# Nanobody edits against a PucR family regulator

The site on this PucR family transcriptional regulator from Actinomycetes posed a problem of mixed chemistry. Leucines, alanines and a phenylalanine shared a helical surface with threonine hydroxyls, bordered by loops offering backbone hydrogen bonds. A binder had to cover the greasy parts without stranding the polar groups.

Target sequence: MTTVLSPLLEARGGPESLLGTLEAVFASQGNQTAAARRLGVSTRAVTYRLERIRRLTGFSPDDPTQRFTLETAVLGARLLDWPAHPLR

Starting nanobody (VHH): EVQLQASGGGFVQPGGSLRLSCAASGSTSSIYVMGWFRQAPGKEREFVSAINTRSSGSSYYADSVKGRFTISRDNSKNTVYLQMNSLRAEDTATYYCAPLDPFVSISAYKYWGQGTQVTVSS

Numbering is sequential along each chain and follows no antibody scheme. Nothing was measured experimentally: all structures and binding effects were computational predictions. Each step edited the binder and was compared with the baseline, the best design so far.

## The CDR2 edge and CDR3 tip

Step 1 made S58I in CDR2, where the serine only grazed target L79. Predicted binding was essentially unchanged, and the edit was dropped. Isoleucine came no further into contact, so its extra hydrophobic surface probably went unused.

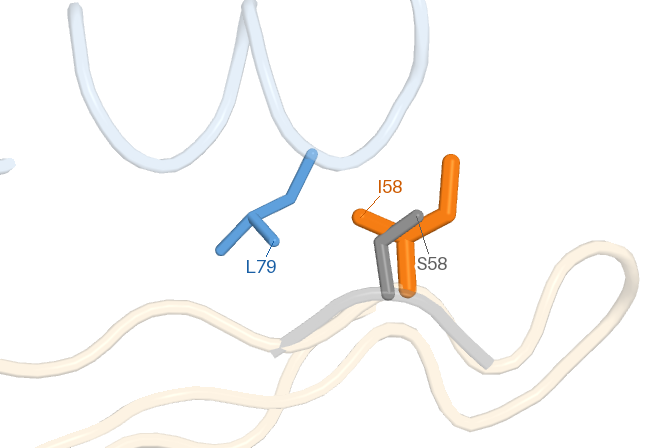
S58I near target L79, with the old side chain gray, the new one orange and target residues blue. Dashes in these pictures mark polar contacts in a single prediction; the text goes by what most predictions agree on, which may be fewer bonds.

Step 2 combined S56Y/F103W/S105Y. Binder S56 brushed target L79, and S105 hydrogen-bonded to target T69. F103 lay against the target's S6, W82, L87 and R88, with a backbone hydrogen bond to V4. By the model, the variant was about as likely to bind, so the baseline stood. Y56 found no stable partner, W103 met target M1, L80 and L87, and Y105 met target V4 and F59. The new packing may have merely offset the lost hydrogen bonds, including one between the backbones of binder P102 and target L5.

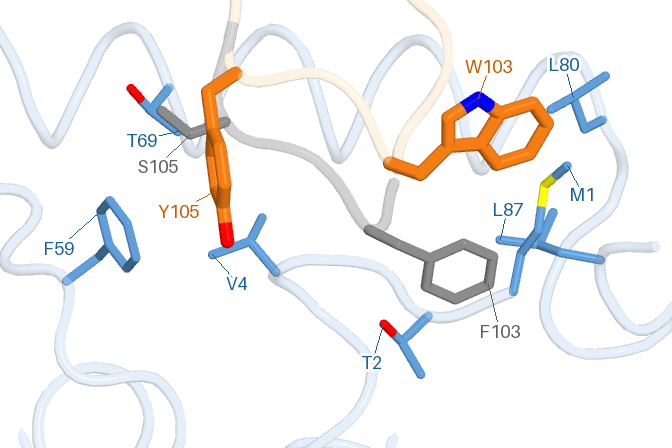
F103W/S105Y with target M1, V4, F59, T69, L80 and L87.

In step 3, Y32N/S58T/V104I replaced a CDR1 tyrosine resting on target L80 and L87, the serine near target L79, and a valine skimming the target's N-terminus. Binding was predicted to stay much the same, and none was kept. N32 retained only L80, T58 settled against L79, and I104 remained peripheral. Small gains and losses may have cancelled.

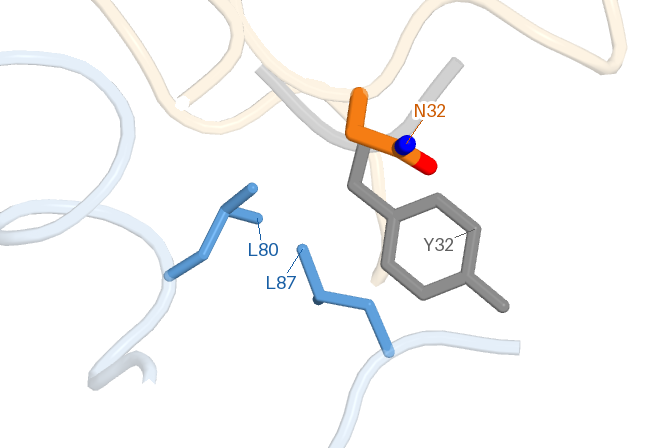
Y32N with target L80 and L87.

## The helical face around target T72 and L75

Step 4, L100H/F103V/V104M, changed the CDR3 leucine lying on target L75, the phenylalanine among the target's loops, and the peripheral valine. The set was predicted to impair binding severely and was discarded. The model could not place the binder reliably. A polar ring beside L75 or reduced bulk at 103 could have been responsible.

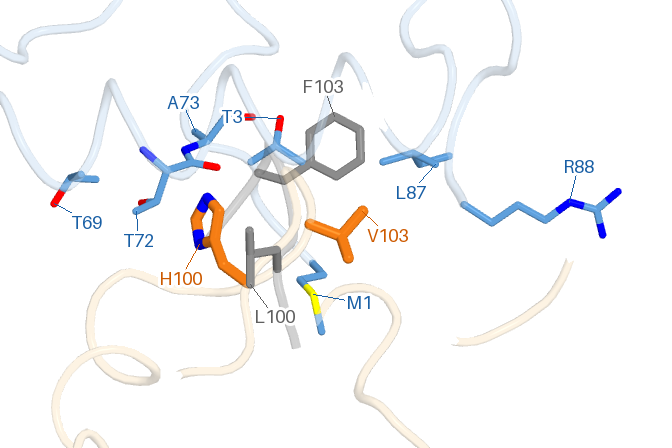
L100H/F103V with target T3, T72, A73, L87 and R88.

Step 5 tried N52L/S56N/L100K. Binder N52 hydrogen-bonded to the backbone of target L79, S56 grazed that residue, and L100 contacted target L75. This variant was far less likely to bind, by the model, and was rejected. It had no dependable pose. Leucine cannot make asparagine's side-chain hydrogen bond, and lysine's charge is costly to bury, so either might explain the drop.

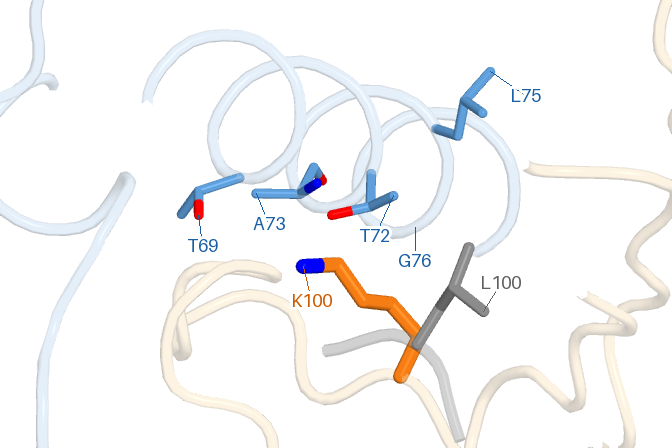
L100K, overlaid on the baseline pose, with target T72, A73, L75 and G76.

Step 6 introduced A50F/I51Q/S105D. Binder A50 and I51 had little contact with target L79, while S105 hydrogen-bonded to target T69. Together the edits were predicted to improve binding, and they entered the baseline. F50 packed against target L75, and framework F47 gained target F68, E71 and T72. D105 kept the hydrogen bond and added packing with target F59 and T69, whereas Q51 had no lasting contact. Fuller coverage of the helix plausibly helped, though no edit was isolated.

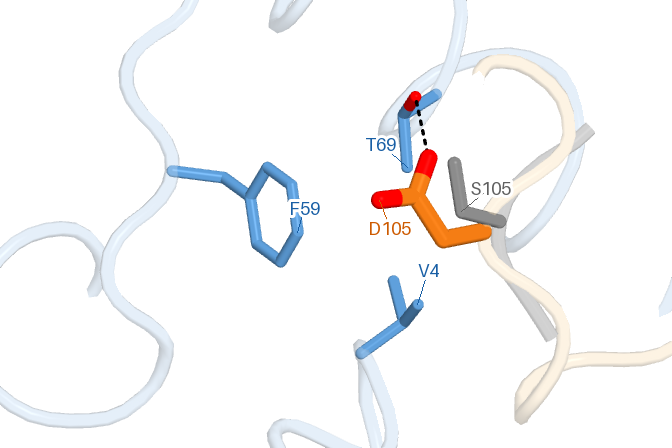
S105D with target V4, F59 and T69.

Step 7 was L100E/I106T. Binder L100 now covered target T72, L75 and G76, and I106 covered target F68 and T72. The pair was predicted to impair binding sharply and was not retained. No reliable complex emerged, perhaps because both edits put polar groups where hydrocarbon had covered the helix.

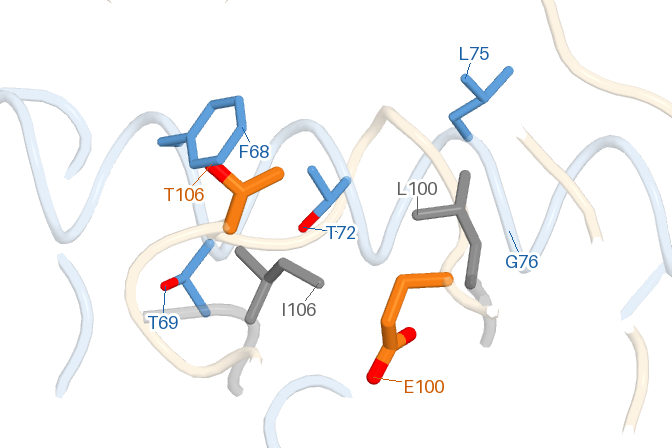
L100E/I106T, overlaid on the baseline pose, with target F68, T72, L75 and G76.

For step 8, F103L/S107T replaced the ring contacting target S6, W82 and L87 and a serine just reaching target T65 and T69. The model rated this design more likely to bind, making it the baseline. L103 kept the same partners, suggesting that aromaticity was unnecessary, and T107 packed against T65. Either a better leucine fit or threonine's added methyl could have contributed.

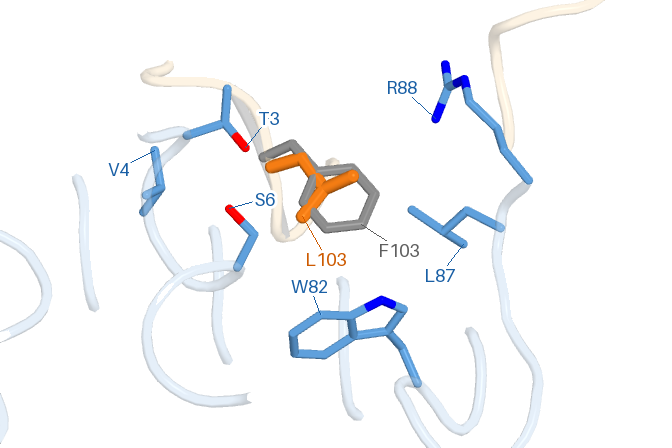
F103L with target S6, W82 and L87.

Step 9 made F50A/T107G. In this baseline, binder F50 only lightly touched target L75 and L79, and T107 rested on target T65. Binding was predicted to be impaired, so both edits were dropped. A50 merely grazed L79, and G107 exchanged the T65 contact for a backbone hydrogen bond to target T69. Binder F47 also lost target F68, E71 and T72, suggesting that the ring at 50 had supported neighboring packing.

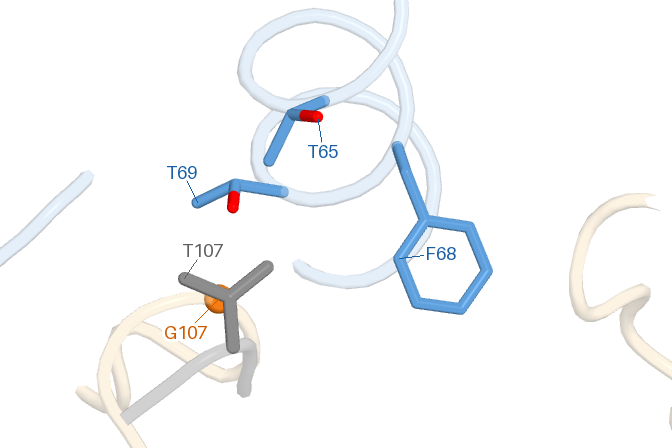
T107G with target T65, F68 and T69.

Step 10 applied L100V/D101G/I106L. Binder L100 lay on target T72, L75 and G76, D101 skirted target A73, L87 and R88, and I106 lay on target F68 and T72. Predicted binding improved, and all were carried forward. V100 and G101 made only glancing contact with the helix, and L106 kept T72. Binder F50 gained target T72, while Y32 gained target L87 and a hydrogen bond to the R88 backbone. Other contacts disappeared, including D105's hydrogen bond to target T69. Smaller residues may have let CDR3 settle differently, but the contacts gave no clear explanation.

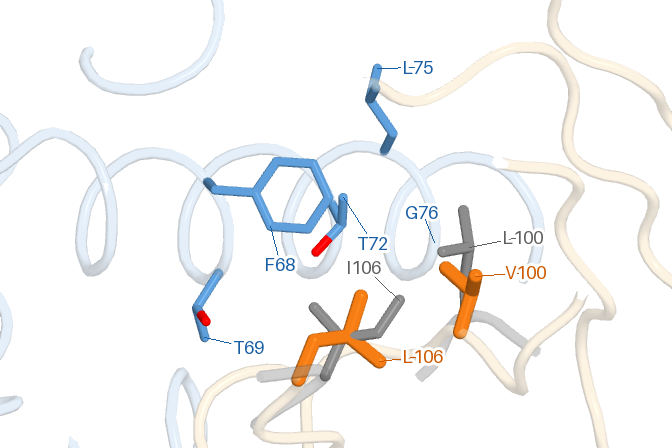
L100V/I106L with target F68, T72, L75 and G76.

## The CDR3 loop and its flanks

Step 11 paired F50Y/P102M. Binder F50 sat on target T72 and L75. P102 nestled against target L5, A77 and W82, with a backbone hydrogen bond to L5. By the model, binding became much less likely, and the baseline stayed. The pose was uncertain. Losing proline's rigidity or burying tyrosine's hydroxyl could each have disturbed it.

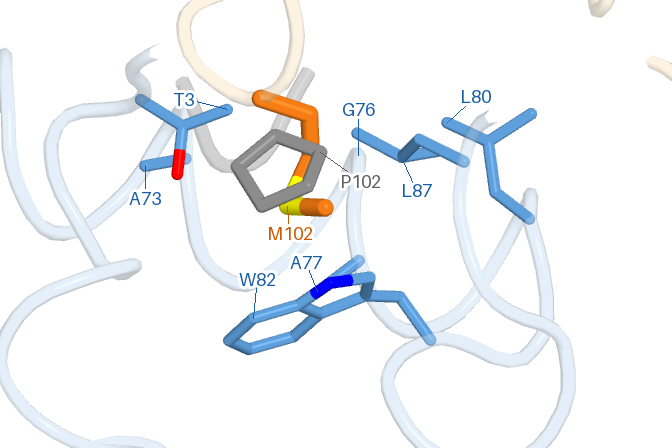
P102M with target A77, L80, W82 and L87.

In step 12, V33P/V100P/G101I altered the CDR1 valine against target L79 and L80, plus the residues skimming target T72, A73 and G76. A large impairment of binding was predicted, and the set was discarded. No trustworthy pose was found. The prolines may have distorted their loops, or isoleucine may have crowded the helix.

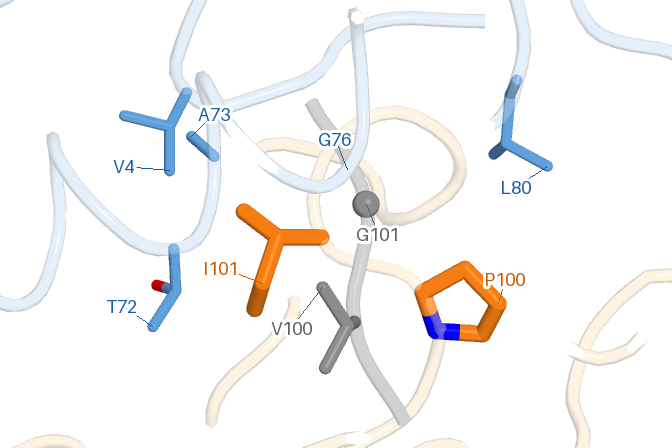
V100P/G101I with target T72, A73, G76 and L80.

Step 13 tested V100Q/L103Y. Binder V100 lightly met target T72 and G76, and L103 contacted target S6 and L87. The variant was much less likely to bind, by the model, and was set aside. Yet Q100 hydrogen-bonded to T72, and Y103 packed among target T3, S6, W82 and L87, hydrogen-bonding to W82. Framework F37 lost target T72. The new bonds possibly failed to repay the cost of burying polar groups.

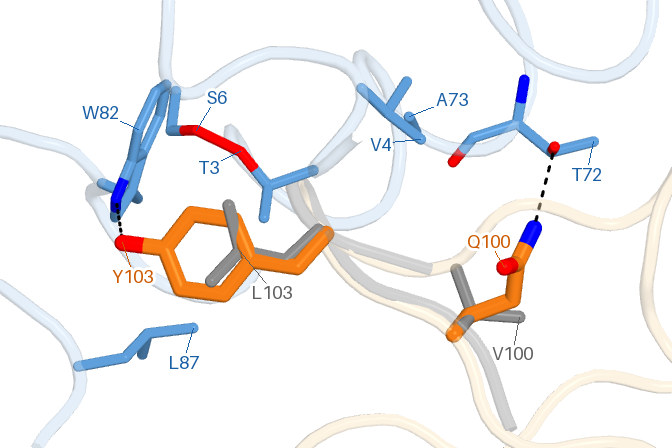
V100Q/L103Y with target T3, S6, T72, W82 and L87.

Step 14 made T107G alone. The threonine touched target T65, and its backbone hydrogen-bonded to target T69. This edit was predicted to improve binding and joined the baseline. G107 kept the backbone bond, D105 regained its hydrogen bond to T69, and framework W112 reached target F68, although F47 lost target E71 and D105 lost target V4. Glycine probably let the loop sit more comfortably. In hindsight, F50A was the likelier liability in step 9, though that baseline differed.

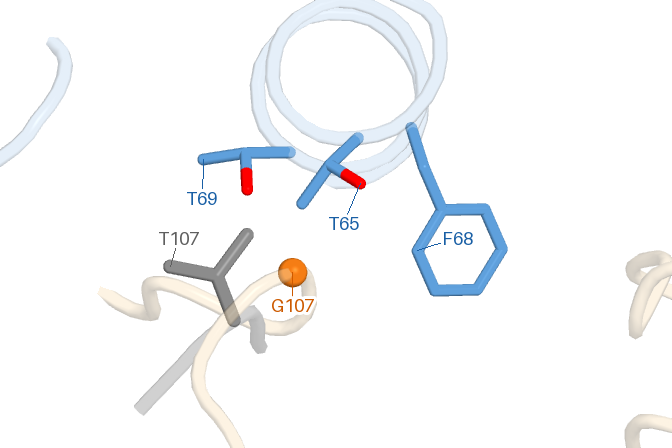
T107G with target T65, F68 and T69.

Step 15, S58W/V100S, replaced residues with only slight contacts: the serine by target L79 and the valine by target T72 and G76. The edits were predicted to impair binding greatly and were dropped. The binder could not be placed with confidence. Tryptophan may have been too bulky, or serine too polar, as every polar replacement at 100 had appeared in a much poorer variant.

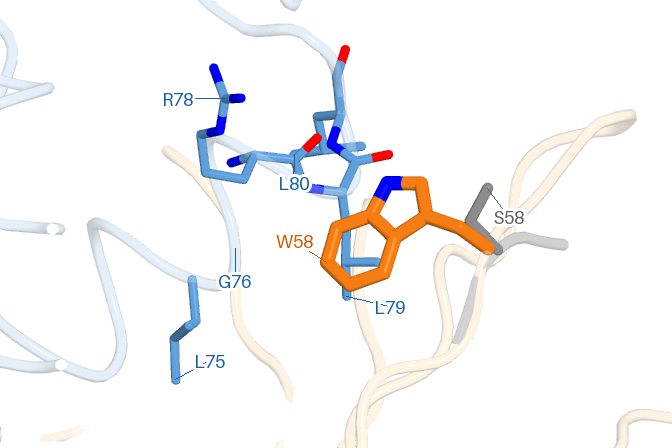
S58W, overlaid on the baseline pose, with target L75, R78, L79 and L80.

Step 16 was G101Y, at the glycine just touching target A73 and G76. The model judged binding far less likely, so glycine remained. Y101 reached target M1, T3, L80 and L87, but binder P102 lost its packing on target L5 and A77 and its backbone bond to L5. The ring apparently displaced its neighbor.

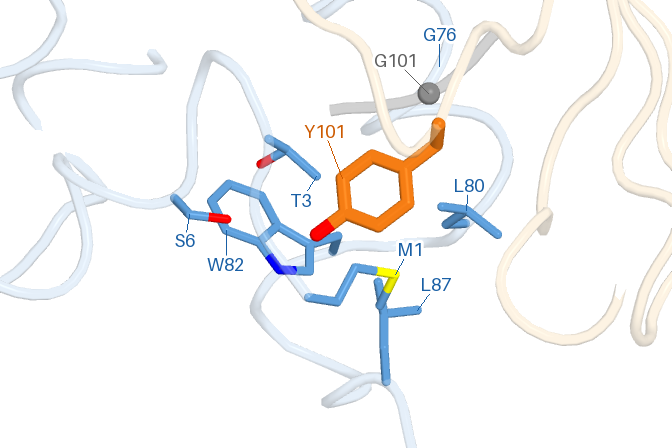
G101Y with target M1, T3, G76, L80 and L87.

Step 17 combined Y32Q/S58Q/P102Q. Binder Y32 lay on target L80 and L87, and S58 brushed target L79. P102 contacted target L5, A77, W82 and L87, with its backbone bond to L5. Predicted binding was heavily impaired, and the baseline was retained. No convincing pose resulted. Since step 3 had tolerated changes at 32 and 58, losing the proline was the leading suspect.

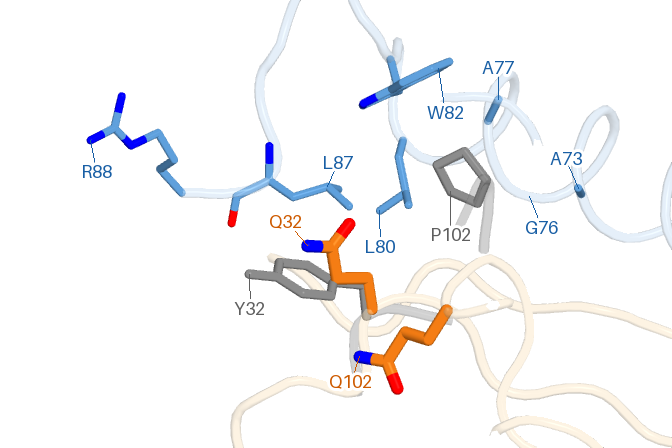
Y32Q/P102Q, overlaid on the baseline pose, with target A77, L80, W82 and L87.

## The whole interface

The best design came from step 14 and carried A50F/I51Q/L100V/D101G/F103L/S105D/I106L/S107G. By the model, it was far more likely to bind than the start, and its interface was confidently predicted.

Final sequence: EVQLQASGGGFVQPGGSLRLSCAASGSTSSIYVMGWFRQAPGKEREFVSFQNTRSSGSSYYADSVKGRFTISRDNSKNTVYLQMNSLRAEDTATYYCAPVGPLVDLGAYKYWGQGTQVTVSS

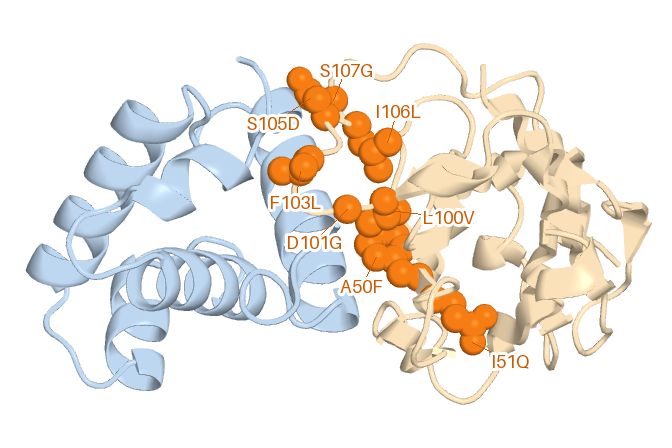
The final complex, with the target pale blue, the binder pale orange and side chains that differ from the start as orange spheres.

The predictions favored hydrophobic cover over the target's F68, T72, L75 and L79, supplied by binder F37, F47, F50, Y60, L106 and W112. Binder Y32 and V33 extended it to target L80, while P102 and L103 fitted among the target's L5, S6, A77, W82 and L87. Polar groups suited specific partners: binder N52 with the target L79 backbone, the P102 backbone with target L5, and D105 and the G107 backbone with target T69.

In CDR3, the predictions favored a compact aliphatic residue at 100, glycine at 101 and 107, and proline at 102. They argued against bulk at 101 and, less directly because those edits came in groups, against polar or charged residues at 100, replacing P102, or shrinking F50. Extra contacts were a poor guide when they came at the expense of existing packing.